Nanobody design against a Geodia barretti fibronectin type-III domain-containing protein

The target was a fibronectin type-III domain-containing protein from Geodia barretti.

Target sequence: MFVSGIVTNIRLSSCNVLLWDTPRDGGKCISEYKVRLYNGRTYGSSDQRSIVSVRGRNMTINWIPSTGTVSINVRAKNGVGLAKAWSSTFHLLSEALSCDITEGLAANSTL

Starting nanobody, numbered sequentially along the chain: DVQLVESGGGLVQPGGSLRLSCAASESISSDSQDAWYRQGPGEQRELVAVITSNGKPAYADSVKGRFTISRDNAKNMVYLLMSNLRPEDTAVYYCNRNGQDPWGQGTQVTVSS

Backbone model:
Amino acid sequence: MFVSGIVTNIRLSSCNVLLWDTPRDGGKCISEYKVRLYNGRTYGSSDQRSIVSVRGRNMTINWIPSTGTVSINVRAKNGVGLAKAWSSTFHLLSEALSCDITEGLAANSTL
Amino acid sequence: DVQLVESGGGLVQPGGSLRLSCAASESISSDSQDAWYRQGPGEQRELVAVITSNGKPAYADSVKGRFTISRDNAKNMVYLLMSNLRPEDTAVYYCNRNGQDPWGQGTQVTVSS
């Protein structure tokens, strides 16, 4: 039994949904994915609170840290533990999102 | 798996224009986007422009109003039309799908008098 593989092929759908391919599961079912979103090129330790857990291979983006370039990594978790590394960084420009997105700390918006 | 090959770079004077081309080995899926990135000397690679499979473009603030990204789905080509070029636009330009490895060799754009 091994940890799952590294997540690949992160992409944005037409309605602010983040998608990725399912990695190899390492002999145990993938229980969740960790998703981190941040501005800039390097994830800092102060951004640990921005990590979100999801069960499927997608996530709706309801908030972003700020306008501009948003950086995203995804990491799978199975019963053994977290994959050995985060995915390669996916970059998006906040203006490419097609649905309403609240800038800064999370605030609810109607789609 | 998808191969993206850049071309069209060169030496141009400030205020000039260039059109970069990117040949993709596969058609774009409905949940993907192609993008142009650039990397100046001693700098990290930065996102310049994106275009979704539906043709919606977006641009970094530094190039807004000067650069236009487009795609010809029939030919699997992505283009970056660069106008009113400045010395700060000097970089190696890369195209990529969804920001995924591997990356091409890029195409050099040099803006110099």

The structures and the effects of every change were computed predictions rather than measurements.

Round 1 made two changes to the starting nanobody, the first baseline: S32R in CDR1 and N98F in CDR3. The baseline had no reliable binding pose, so neither original residue had known contacts. The variant ranked worse. It too lacked a dependable pose, leaving no structural explanation.

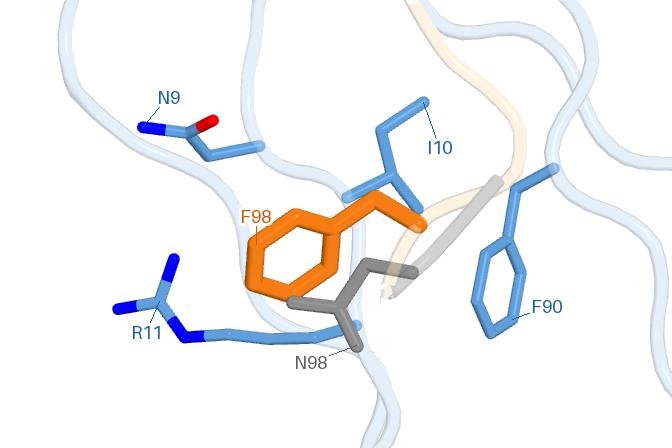
N98F near target N9, I10, R11 and F90, with the old side chain gray, the new one orange and target residues blue. These views use one predicted model apiece and draw its polar contacts as dashes; a bond that most other predictions lack is treated as absent in the text.

Round 2 tried N54R, replacing a CDR2 asparagine whose partners were likewise unknown. This was expected to hurt. The longer, positively charged side chain produced no convincing complex.

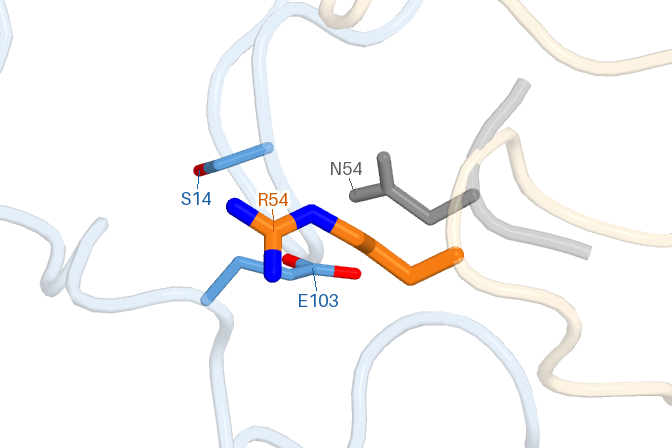
N54R with target S14 and E103.

Round 3 paired Y59K in CDR2 with D101S in CDR3, again at positions with no established contacts. The pair was predicted to be harmful. Binding geometry remained uncertain, and the effects of the two changes could not be separated.

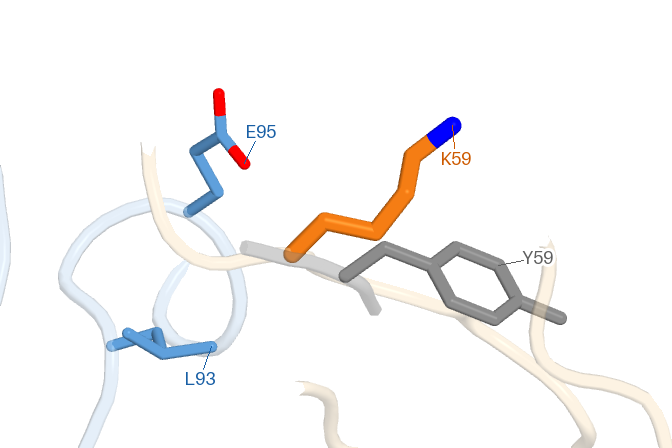
Y59K with target L93 and E95.

Round 4 combined Q33V in CDR1 with Y59S in CDR2. Neither old residue had been reliably placed against the target. The design ranked far better and became the baseline. A well-defined complex appeared, in which binder V33 nestled against target L12, F90 and L92, while binder S59 only grazed target L93 and E95. A compact nonpolar valine plausibly suited that hydrophobic patch better than a polar glutamine, although neither change was tested alone.

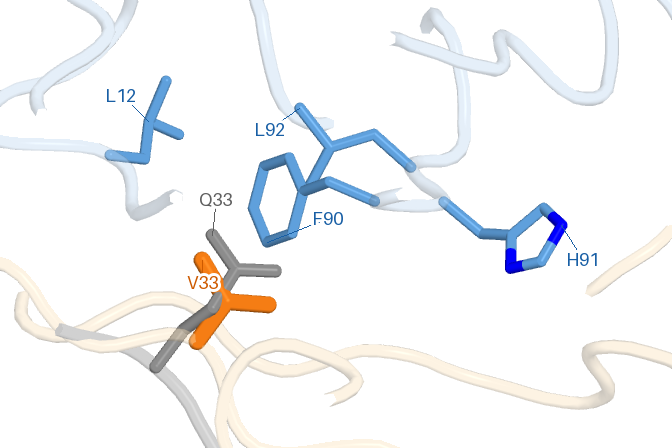
Q33V with target L12, F90, H91 and L92.

Round 5 introduced D31Y. In CDR1, D31 lay against target R11 and S13 and formed a salt bridge with R11. The change was predicted to destabilize the complex severely. No reliable pose survived, perhaps because tyrosine both removed the negative charge and added a bulky ring.

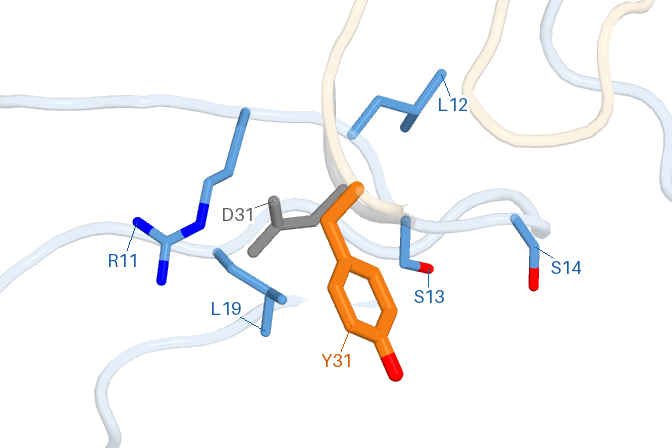
D31Y with target R11, L12, S13, S14 and L19.

Round 6 tried D31N with N98K. Both original residues touched target R11, with D31 supplying the salt bridge. This variant ranked far worse, and its position on the target was uncertain. Neutralizing the aspartate while adding a lysine near the target's arginine may have turned attraction into repulsion.

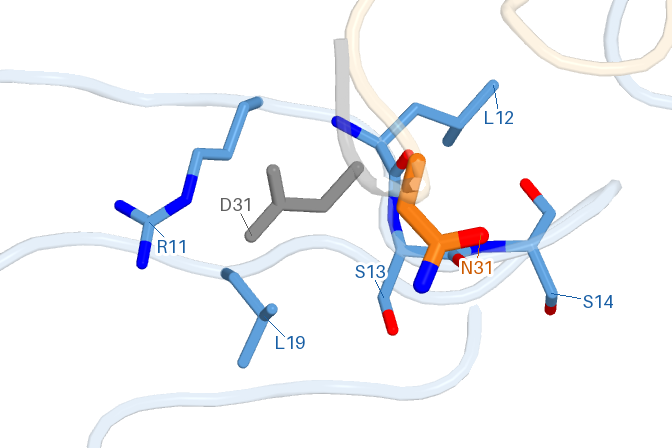
D31N, overlaid on the baseline pose, with target R11, L12, S13, S14 and L19.

Round 7 brought together S30M, D31Y, S59V and N98Y. Binder S30 had brushed target L12 and S13, S59 had brushed L93 and E95, and D31 and N98 both met R11. The set was expected to hurt badly, and it gave no trustworthy pose. D31Y had done the same alone, so little could be learned about the other three changes.

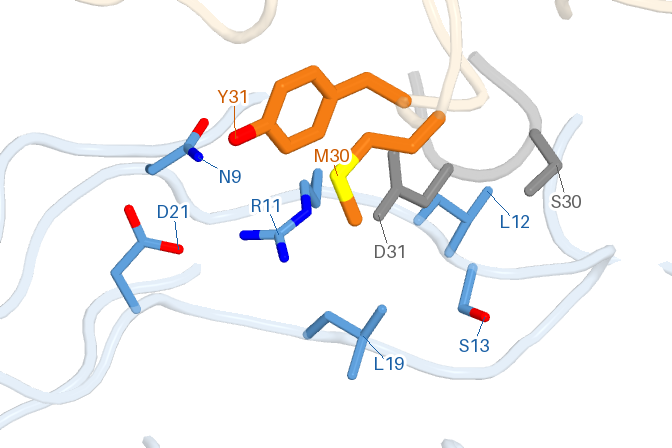
D31Y and S30M, overlaid on the baseline pose, with target N9, R11, L12, S13, L19 and D21.

Round 8 tested V50W in CDR2, where the valine rested on target L93. The variant ranked worse. The nanobody adopted a different pose, with W50 against target A96 instead. Tryptophan was probably too large for the space beside L93, a reminder that more hydrophobic surface helps only where it fits.

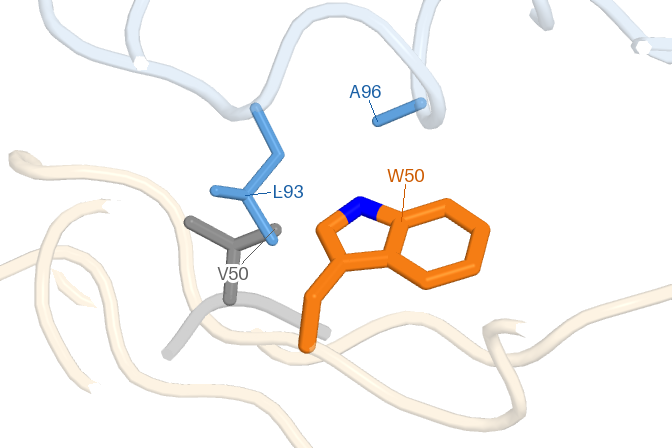
V50W with target L93 and A96.

Round 9 made the change G99S in CDR3, at a glycine that had only faint contact with target T89. It was predicted to stabilize the complex and was carried into the baseline. S99 pressed against target F90 and formed a hydrogen bond to the backbone of target H91. These contacts likely explained the gain, and serine may also have restrained a loop that glycine had left flexible.

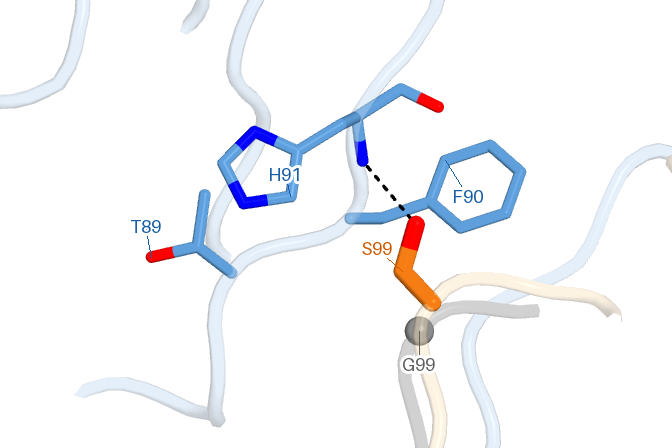
G99S with target T89, F90 and H91.

Round 10 combined D31E, S32V, V50G and N98Q. In the baseline, binder D31 paired with target R11, S32 skimmed L12, V50 sat on L93, and N98 contacted R11 and F90. The combination was predicted to be very harmful. The complex could no longer be placed with confidence. Removing the valine side chain may have left a gap over L93, but any of the changes could have contributed.

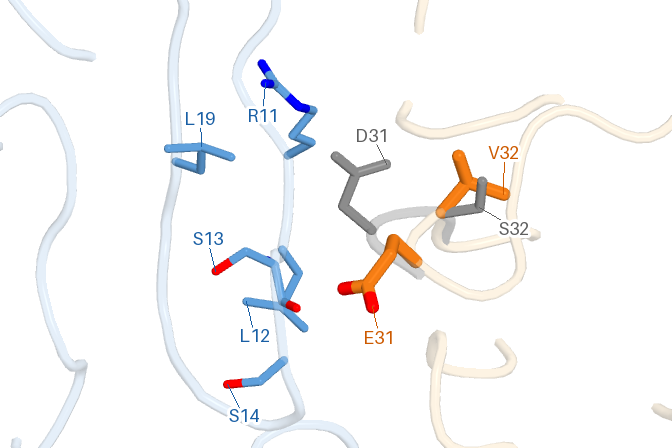
D31E and S32V, overlaid on the baseline pose, with target R11, L12, S13, S14 and L19.

Round 11 examined D31E alone, lengthening the acidic side chain that contacted target R11 and S13. The change was predicted to be harmless, ranking about level with the baseline, and was not kept. E31 preserved the salt bridge with R11 and also touched target L12, while binder K56 gained a hydrogen bond to the backbone of target S98. Either acid evidently fitted here, so D31E by itself did not account for round 10.

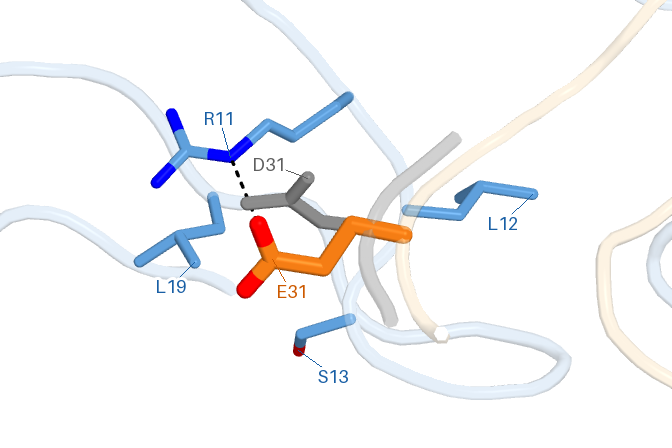
D31E with target R11, L12, S13 and L19.

Round 12 applied D31V, V33A, K56R and S59A. Binder D31 held the salt bridge to target R11, V33 filled the patch of L12, F90 and L92, K56 in CDR2 leaned on S98, and S59 lightly touched L93 and E95. The result ranked far worse. V31 lost R11, contacting L12 and S13 instead, A33 scarcely reached the hydrophobic patch, and A59 only grazed L93. R56 stayed on S98 and added a hydrogen bond to the backbone of target D100, but the lost charge pair and thinner packing probably outweighed it.

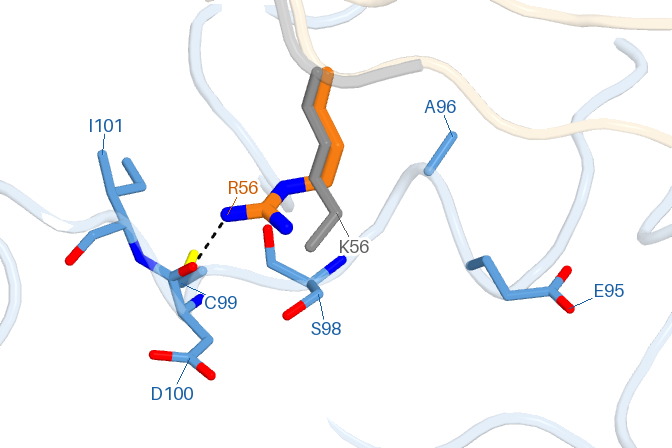
K56R with target E95, A96, S98, C99, D100 and I101.

Round 13 introduced S32D, S53G, S59Y and D101G. Binder S32 and S59 made only glancing contacts, with target L12 and with L93 and E95 respectively, while binder S53 and D101 made no consistent ones. The set was expected to help, and all four changes entered the baseline. The new residues touched the target no more than the old ones. Elsewhere, however, the backbone of binder D31 gained a hydrogen bond to that of target L12, and binder K56 gained one to the backbone of target S98. D31 now also hydrogen-bonded to target S13 and still lay against R11, though without a clear salt bridge. The benefit may have come indirectly through loop shape, and no single change could be credited. The return of tyrosine at position 59 also suggested that Q33V had been the important change in round 4.

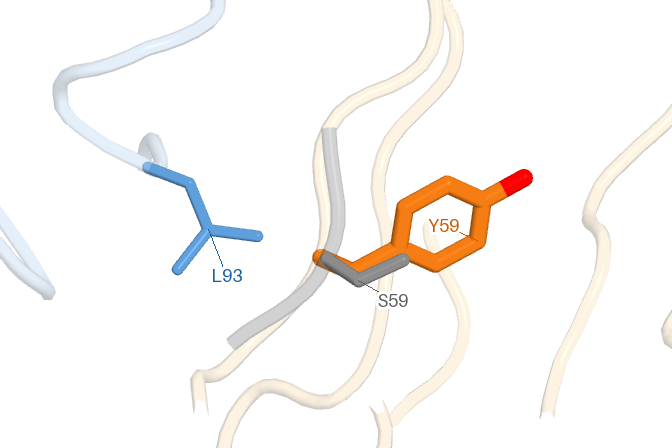
S59Y with target L93.

Round 14 tried D32T, V33L, S99G and Q100N. Binder D32 brushed target L12, V33 engaged L12, F90 and L92, S99 engaged F90 and the H91 backbone, and Q100 in CDR3 hydrogen-bonded to N9. Together the changes were predicted to destabilize the complex greatly. T32 made no lasting contact, L33 retained only L12, G99 merely skimmed T89, and the shorter N100 lay loosely near N9 and I10 without the hydrogen bond. The backbone bond between binder D31 and target L12 also vanished. Reversing round 9 probably contributed, and the larger leucine appeared to fit the patch less well than valine.

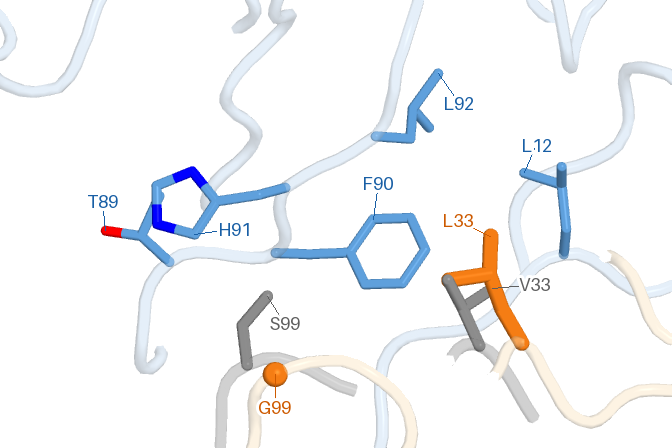
V33L and S99G with target L12, T89, F90, H91 and L92.

Round 15 combined D31Y, V50I, T52L and N98Y. Binder D31 hydrogen-bonded to target L12 and S13 beside R11, V50 rested on L93, T52 in CDR2 grazed L12 and A96, and N98 met R11 and F90. The variant ranked far worse. Like every design carrying Y31, it had no dependable pose, which obscured the effects of the other enlarged side chains.

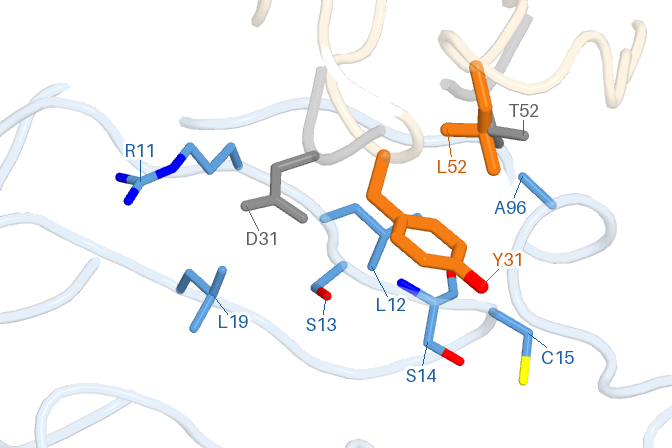
D31Y and T52L, overlaid on the baseline pose, with target R11, L12, S13, S14, C15, L19 and A96.

Round 16 made the changes V50L, K56D, A58S and S99E. In CDR2, V50 contacted target L93, K56 lay on A96 and hydrogen-bonded to S98, and A58 fitted against L93, E95 and A96. In CDR3, S99 contacted target F90 and the H91 backbone. This set was expected to hurt a great deal, and no credible pose emerged. Aspartate may have been too short to replace the lysine, and glutamate too large and charged to replace the serine, but neither was tested separately.

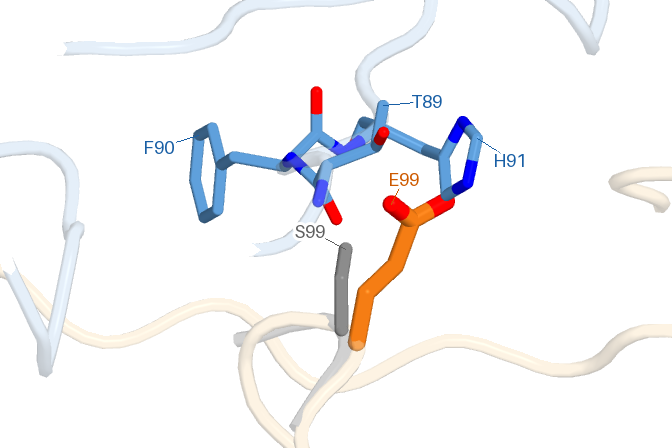
S99E, overlaid on the baseline pose, with target T89, F90 and H91.

The best design overall came from round 13. It carried S32D, Q33V, S53G, G99S and D101G, ranked far better than the start, and had a confidently predicted interface.

Final sequence: DVQLVESGGGLVQPGGSLRLSCAASESISSDDVDAWYRQGPGEQRELVAVITGNGKPAYADSVKGRFTISRDNAKNMVYLLMSNLRPEDTAVYYCNRNSQGPWGQGTQVTVSS

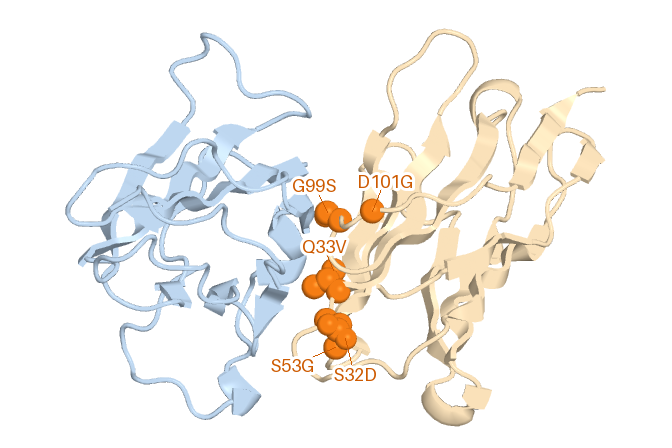
The final complex, with the target pale blue, the binder pale orange and side chains that differ from the start as orange spheres.

For this target, the predictions favored compact nonpolar side chains over its hydrophobic strands: binder V33 against target L12, F90 and L92, with V50 and A58 against L93. Around these they favored polar partners, namely an acid at binder position 31 beside target R11 and S13, and a serine at 99 reaching the H91 backbone. The best design also retained binder N98 on target R11 and F90, Q100 bonded to N9, and K56 bonded to S98. Its framework contributed untested contacts, with Y37 on target H91, L47 on H91 through L93, Q44 and R45 at R41, and a salt bridge from K64 to E95.

The clearest things to avoid were tyrosine at binder position 31 and tryptophan at 50, each predicted to be harmful alone, and glycine at 99, which ranked below serine. Other neutral residues at 31, alanine or leucine at 33, and replacements for N98 also fared poorly, although only in combination with other changes.